Mutating a nanobody against the YhzD-like protein of Laceyella

The target is the Laceyella YhzD-like protein, or possibly one domain of it: MYHMTVYSENGEVLIDQAVEAATDAAAKQEAHRLLQEKGYETKPHRVFHRTGRLVMFKPHQFDTKTSKATI

The starting nanobody (VHH), numbered sequentially rather than by an antibody scheme, is: QVQLQESGGGLVQAGGSLRLSCAVSGSTSNIATTGWYRQAPGKQREFVASIFTDGFLRYRDSVKGRFTISRDNAKNTVYLQMNSLKPEDTAVYYCNADVVDFRTGSAEEQYWGQGTQVTVSS

Modelled complex:
């Protein structure tokens, strides 16, 4: 069981839902599909396994040291 | 590789406080989160708190309001301030880091410290 959250730039929650998948790879694929469907690919988002393990992460744009999206 | 070293565990009375530290070294530029898990004897390891590179904080519900995670970037150290401790907080606390490929947003690896014992007596 995985969980996905997507945020606006102001930190408001746009998506907060379970992602049903058997593997990290399947969870990434389903999360990517949901992002594309909603047009949220560039918004901050996180996908977690139920144990807390991070699976996908896109930070807010203000973290310029680690963000590739601003280059 | 990422190296994580915990410190600050110990024995404390219920209602007391401890601060755990996690010194982070090695190849740190791809770390997406640094945080804390805990494991009591006979139980599964459980998430406690984490801090993201963009400053976002995440807490297990049962510790919200009592525990505070923070980071000192100059020292590459993450802290867990634990207040109002209860006997059920007794566990080995592990520092953890999740590494991400920021081009794809995909998680790659997790790294773990050796753990520090926290014991809360009644």
């Amino acid at each position: 069981m995985y969980h996905m959250t997507v945020y606006s730039e102001n930190g408001e929650v746009l998506i907060d839902q379970a992602v049903e998948a058997a593997t990290d790879a399947a969870a990434k694929q389903e999360a990517h599909r949901l992002l594309q469907e909603k047009g949220y690919e560039t918004k901050p988002h996180r996908v977690f396994h139920r144990t807390g393990r991070l699976v996908m992460f896109k930070p807010h744009q203000f973290d310029t040291k680690t963000s590739k999206a601003t280059i | 590789q990422v190296q994580l070293q915990e410190s600050g565990g110990g024995l404390v009375q219920a209602g007391g406080s401890l601060r755990l530290s996690c010194a982070v070294s090695g190849s740190t530029s791809n770390i997406a989160t640094t945080g804390w898990y805990r494991q009591a004897p006979g139980k599964q390891r459980e998430f406690v708190a984490s801090i993201f590179t963009d400053g976002f904080l995440r807490y297990r519900d049962s510790v919200k309001g009592r525990f505070t995670i923070s980071r000192d970037n100059a020292k590459n150290t993450v802290y867990l301030q634990m207040n109002s401790l209860k006997p059920e907080d007794t566990a080995v606390y592990y520092c953890n880091a999740d590494v991400v490929d920021f081009r794809t947003g995909s998680a790659e690896e997790q790294y773990w410290g050796q753990g520090t014992q926290v014991t809360v007596s009644s």

All structures and binding effects here are computed, not measured.

Is predicted binding preserved in the F56→S/R58→Y/G105→N variant?

Result: Preserved and improved. In CDR2, F56 lay against target Y7 and R46, and R58 against target F48. Now S56 and Y58 both hydrogen-bond to R46, with Y58 keeping the F48 contact. In CDR3, N105 retains glycine's backbone hydrogen bond to target F57 and adds packing against F57 and K58. Binder D54 also gains contact with target H60, while binder F52 loses touch with R46. Hydroxyls plausibly suit that arginine, but this step cannot apportion credit. All three mutations enter the reference, the best design so far.

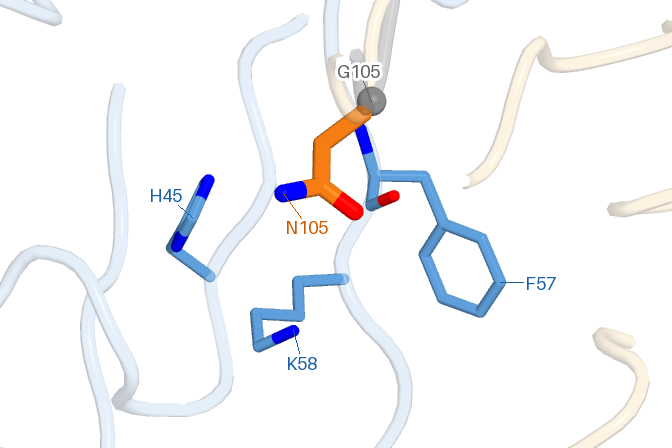
G105→N beside target H45, F57 and K58, with the old side chain gray, the new one orange and target residues blue. Throughout, dashed lines are the polar contacts of just the one model drawn; the text follows the consensus of the predictions, so the two can differ.

In the computational model, does D98→R tighten or loosen the complex?

Result: It loosens it greatly. D98 in CDR3 rests against target L54, whereas the arginine variant has no reliable docked position. A long, positive side chain may be unwelcome so near target R53. D98 stays.

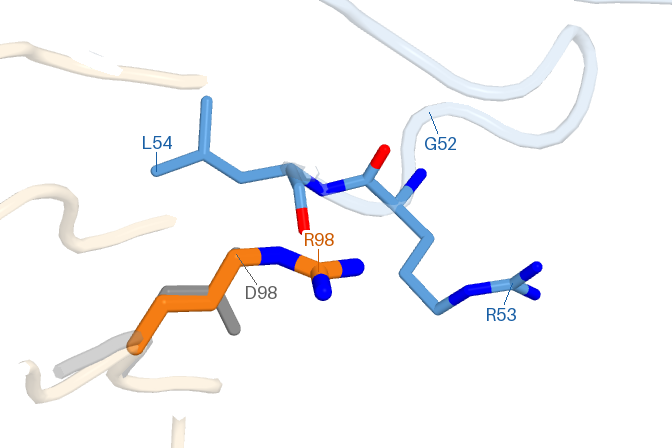
D98→R overlaid on the earlier pose, with target G52, R53 and L54.

What's the likely effect of T53→N/D98→L/N105→V?

Result: Likely a large loss in binding. In the reference, binder T53 in CDR2 only grazes target F57 and P59, D98 meets target L54, and N105 lies along target F57 and K58. The variant cannot be placed with confidence, and no single mutation can be blamed. None is kept.

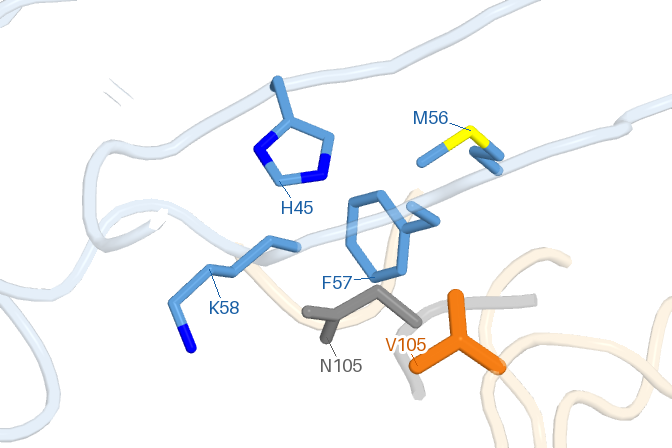
N105→V overlaid on the earlier pose, with target H45, M56, F57 and K58.

Is predicted binding diminished in the A107→W variant?

Result: Yes, severely. A107 in CDR3 sits against target V55 and shares a backbone hydrogen bond with it. With tryptophan, no convincing complex forms. Backbone pairing holds the chains close, probably leaving too little room for an indole ring, and alanine remains.

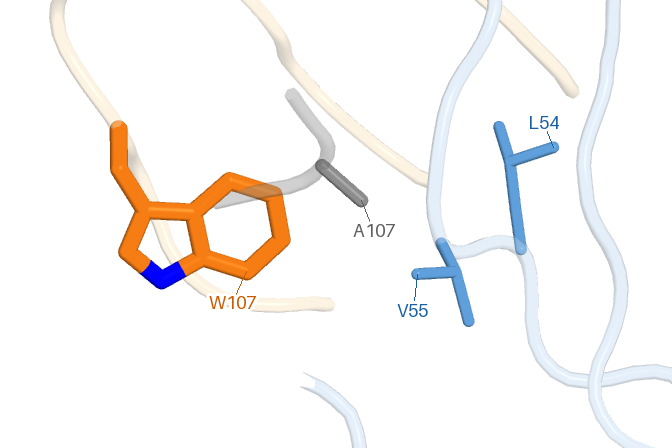
A107→W overlaid on the earlier pose, with target L54 and V55.

Is the effect of F102→Y on computed affinity positive, negative, or null?

Result: Positive. This CDR3 ring lies against target F57 and P59 both before and after, so the contacts don't explain the gain. Tyrosine keeps an aromatic face for those partners, and its hydroxyl may suit a partly exposed edge. Y102 joins the reference.

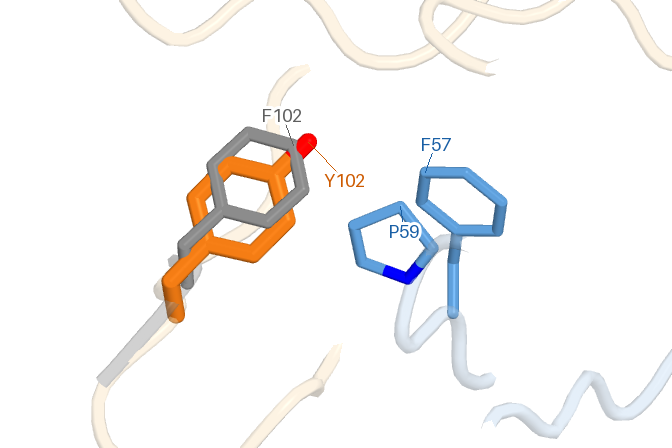
F102→Y with target F57 and P59.

What's the predicted binding outcome of A32→F?

Result: A large reduction. A32 in CDR1 touches target F57. Phenylalanine reaches target L54, V55 and M56 as well, but the nanobody binds in a different pose. The ring probably cannot fit the original arrangement, and the wider contact does not make up for it. A32 stays.

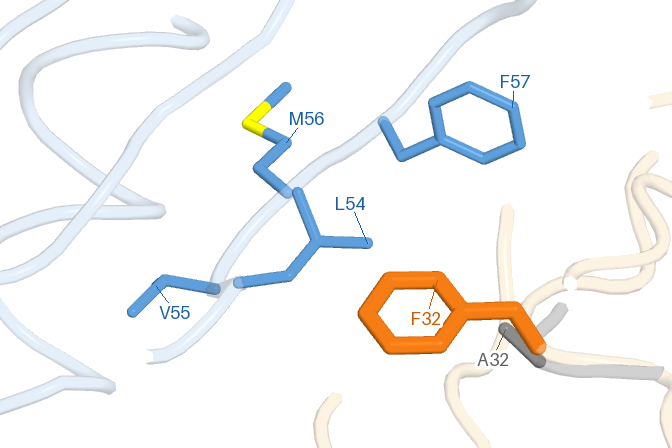
A32→F with target L54, V55, M56 and F57, the old binder overlaid on the new pose.

Is modelled binding preserved in the D98→E variant?

Result: Preserved and improved. In the reference, D98 simply rests against target L54. Glutamate keeps that contact and hydrogen-bonds to the L54 backbone, as aspartate did in the starting design. The extra methylene may bring the carboxylate within easier reach while keeping the negative charge that arginine reversed. E98 is carried forward.

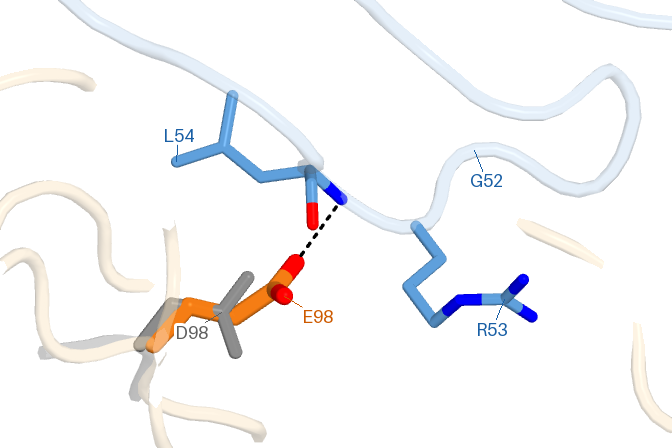
D98→E with target G52, R53 and L54.

In the model, does N105→Y tighten or loosen the complex?

Result: Neither; modelled binding is about the same. Tyrosine keeps the backbone hydrogen bond to target F57 and the packing against F57 and K58, and adds a hydrogen bond to K58. There is evidently room for a ring, but the added bond brings no clear benefit, perhaps because water serves the lysine equally well. The reference keeps N105.

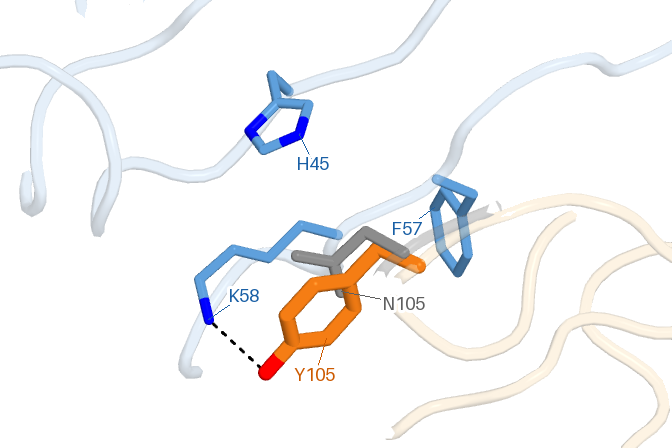
N105→Y with target H45, F57 and K58.

What's the likely effect of Y58→I?

Result: Likely a steep loss in binding. Isoleucine still touches target F48 but cannot make tyrosine's hydrogen bond to target R46, and binder D54 loses its contact with target F57. Hydrophobic contact alone seems insufficient, although this mutation removes both ring and hydroxyl. Y58 stays.

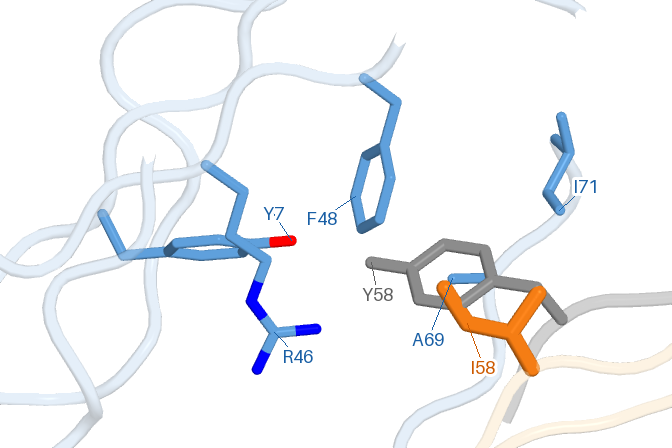
Y58→I with target Y7, R46, F48, A69 and I71.

Is computed binding diminished in the D54→Y variant?

Result: Yes, drastically. D54 in CDR2 forms a salt bridge with target R46, hydrogen-bonds to the backbone of target H60, and nestles against target F57, P59 and H60. The tyrosine variant finds no dependable pose. Losing the charge and adding bulk to a snug site could both contribute. D54 is retained.

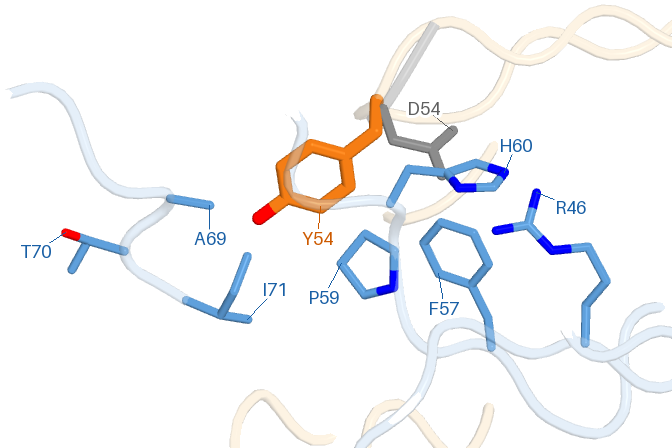
D54→Y overlaid on the earlier pose, with target residues including R46, F57, P59 and H60.

Is the effect of Y58→F on predicted affinity positive, negative, or null?

Result: Strongly negative. Phenylalanine lies against target R46 and F48, and binder F52 regains contact with R46, but the hydrogen bond from position 58 to that arginine is gone. Since only the hydroxyl is removed, that bond probably matters a great deal. The reference is unchanged.

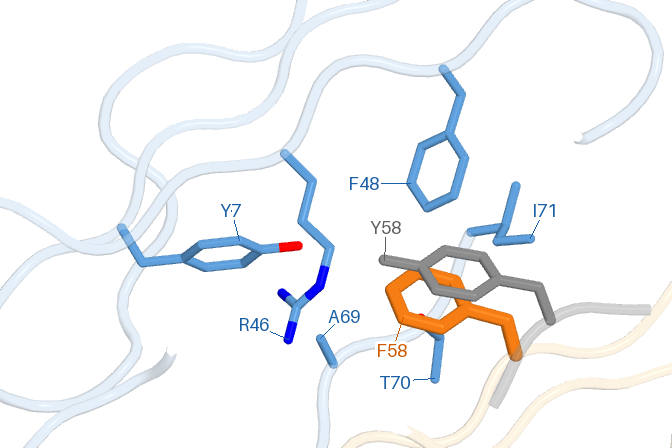
Y58→F with target residues including Y7, R46 and F48.

What's the modelled binding outcome of F52→L/N105→D/Q110→V?

Result: A major reduction. In the reference, F52 in CDR2 sits among target F48, L54 and F57, N105 adjoins target F57 and K58, and Q110 in CDR3 leans on target R53. The variant yields no trustworthy complex. Losing the ring at 52 is a plausible cause, but either other mutation could be responsible. All are dropped.

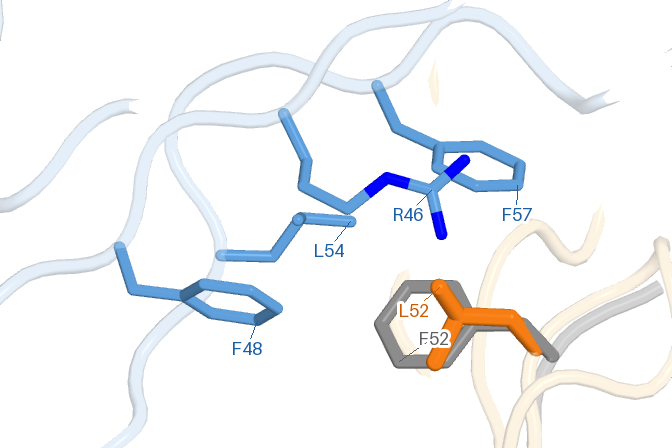
F52→L overlaid on the earlier pose, with target R46, F48, L54 and F57.

Is predicted binding preserved in the T33→P variant?

Result: No, it's greatly reduced. T33 in CDR1 only brushes target L54, yet with proline the binding position becomes uncertain. So faint a contact hardly explains this. Proline restricts the backbone and lacks an amide hydrogen, so it may distort the nanobody beside A32. The mutation is not kept.

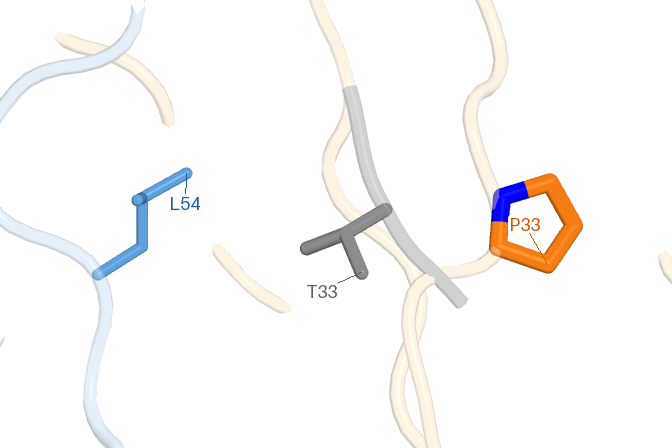
T33→P overlaid on the earlier pose, with target L54.

In the computational model, does V100→Y tighten or loosen the complex?

Result: It loosens it considerably. V100 in CDR3 touches target F57. Tyrosine spreads across target L54, M56 and F57 and hydrogen-bonds to the F57 backbone, but the pose shifts. Hydrogen bonds are lost from framework Y37 to the backbone of target G52, from binder Y58 to target R46, and between the backbones of binder N105 and target F57. The larger residue seems to pry the nanobody out of position, and valine stays.

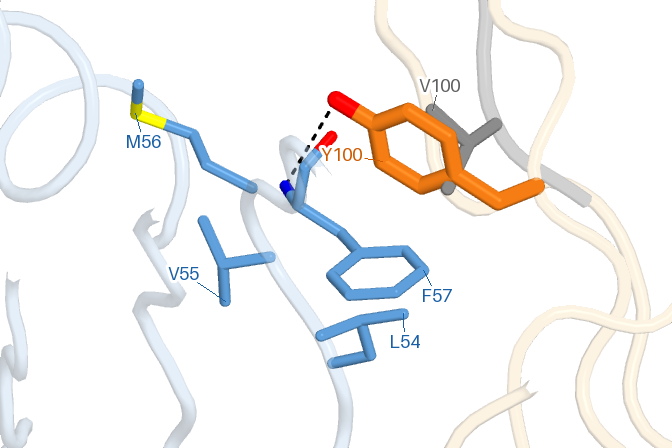
V100→Y with target L54, V55, M56 and F57.

What's the likely effect of Y58→R?

Result: Likely a loss in binding, though milder than with isoleucine or phenylalanine. Arginine, the starting residue, keeps the contact with target F48 but trades the hydrogen bond to target R46 for one to the backbone of target G52. Binder D54 also loses touch with target F57. The substitute bond may partly compensate. This reversal suggests that Y58, which stays, contributed to the first step's gain.

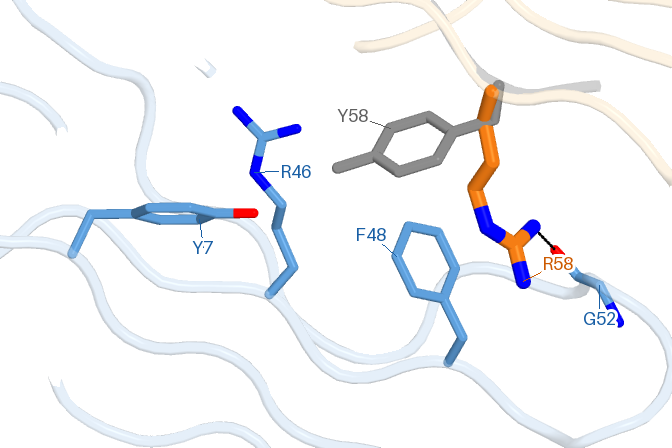
Y58→R with target Y7, R46, F48 and G52.

Is modelled binding diminished by A107→W in the reference that now carries E98 and Y102?

Result: Yes, sharply. Alanine here lies against target L54 and V55 and pairs with the V55 backbone, while tryptophan again leaves the complex without a credible pose. Crowding remains the likely reason, and A107 is kept.

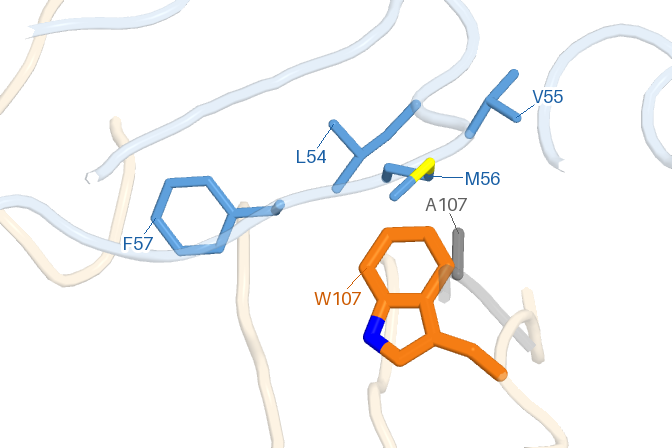
A107→W overlaid on the earlier pose, with target L54, V55, M56 and F57.

Is the effect of F52→V on computed affinity positive, negative, or null?

Result: Strongly negative. The F52 ring bridges target F48, L54 and F57, and with valine the nanobody cannot be docked reliably. A short, branched side chain probably cannot span this hydrophobic patch. That fits the earlier loss involving leucine, though it doesn't establish its cause. F52 stays.

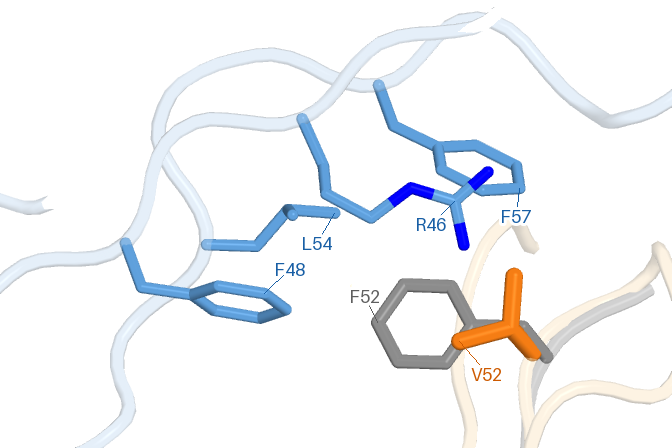
F52→V overlaid on the earlier pose, with target R46, F48, L54 and F57.

What's the predicted binding outcome of T33→S?

Result: An improvement. Threonine's light touch on target L54 gives way to a serine with no persistent target contact, so no new interaction explains the gain. Removing a methyl group may let neighbors settle better, without the backbone constraint of proline. S33 enters the reference.

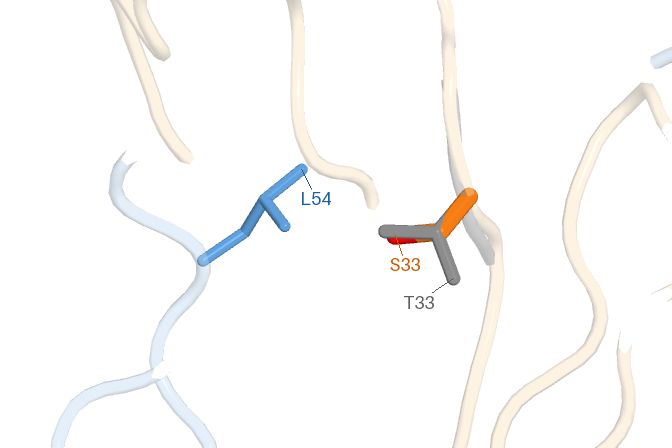
T33→S with target L54.

This reference is the best design overall. It carries T33→S/F56→S/R58→Y/D98→E/F102→Y/G105→N, has a confidently modelled interface, and is predicted to bind far better than the start.

Its sequence is: QVQLQESGGGLVQAGGSLRLSCAVSGSTSNIASTGWYRQAPGKQREFVASIFTDGSLYYRDSVKGRFTISRDNAKNTVYLQMNSLKPEDTAVYYCNAEVVDYRTNSAEEQYWGQGTQVTVSS

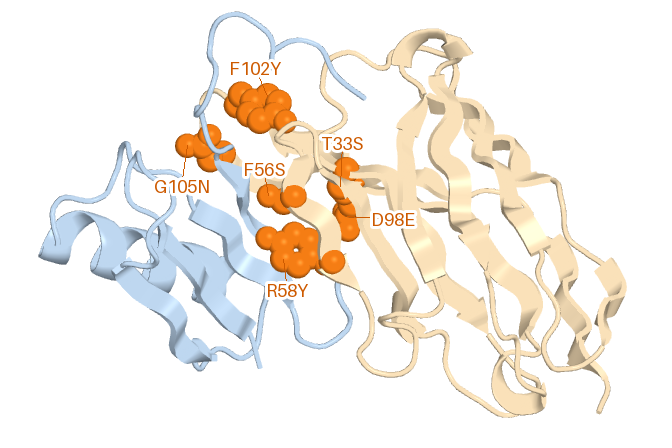
The whole final complex, with the target pale blue, the binder pale orange and side chains that differ from the start as orange spheres.

The predictions favor a binder that covers the target's hydrophobic F48, L54, F57 and P59 while giving target R46 polar partners. On the nanobody, that means an aromatic ring at 52, tyrosine at 102, aspartate at 54 for the salt bridge, and tyrosine at 58, whose hydroxyl appears especially valuable. Binder S56 also bonds to R46, though it is never tested alone.

The modelled interface also relies on the target's backbone. Binder N105 and A107 pair with the strand at target F57 and V55, and binder Y37 reaches target G52. Glutamate is the preferred residue among those tried at binder 98, where it bonds to target L54. Binder 105 accepts asparagine or tyrosine, and serine is favored at binder 33.

The predictions disfavor large aromatics at binder 32, 54, 100 and 107, valine at 52, arginine at 98, proline at 33, and each replacement tried for Y58. Extra contacts appear to be a poor trade when they displace the pose that holds these interactions together.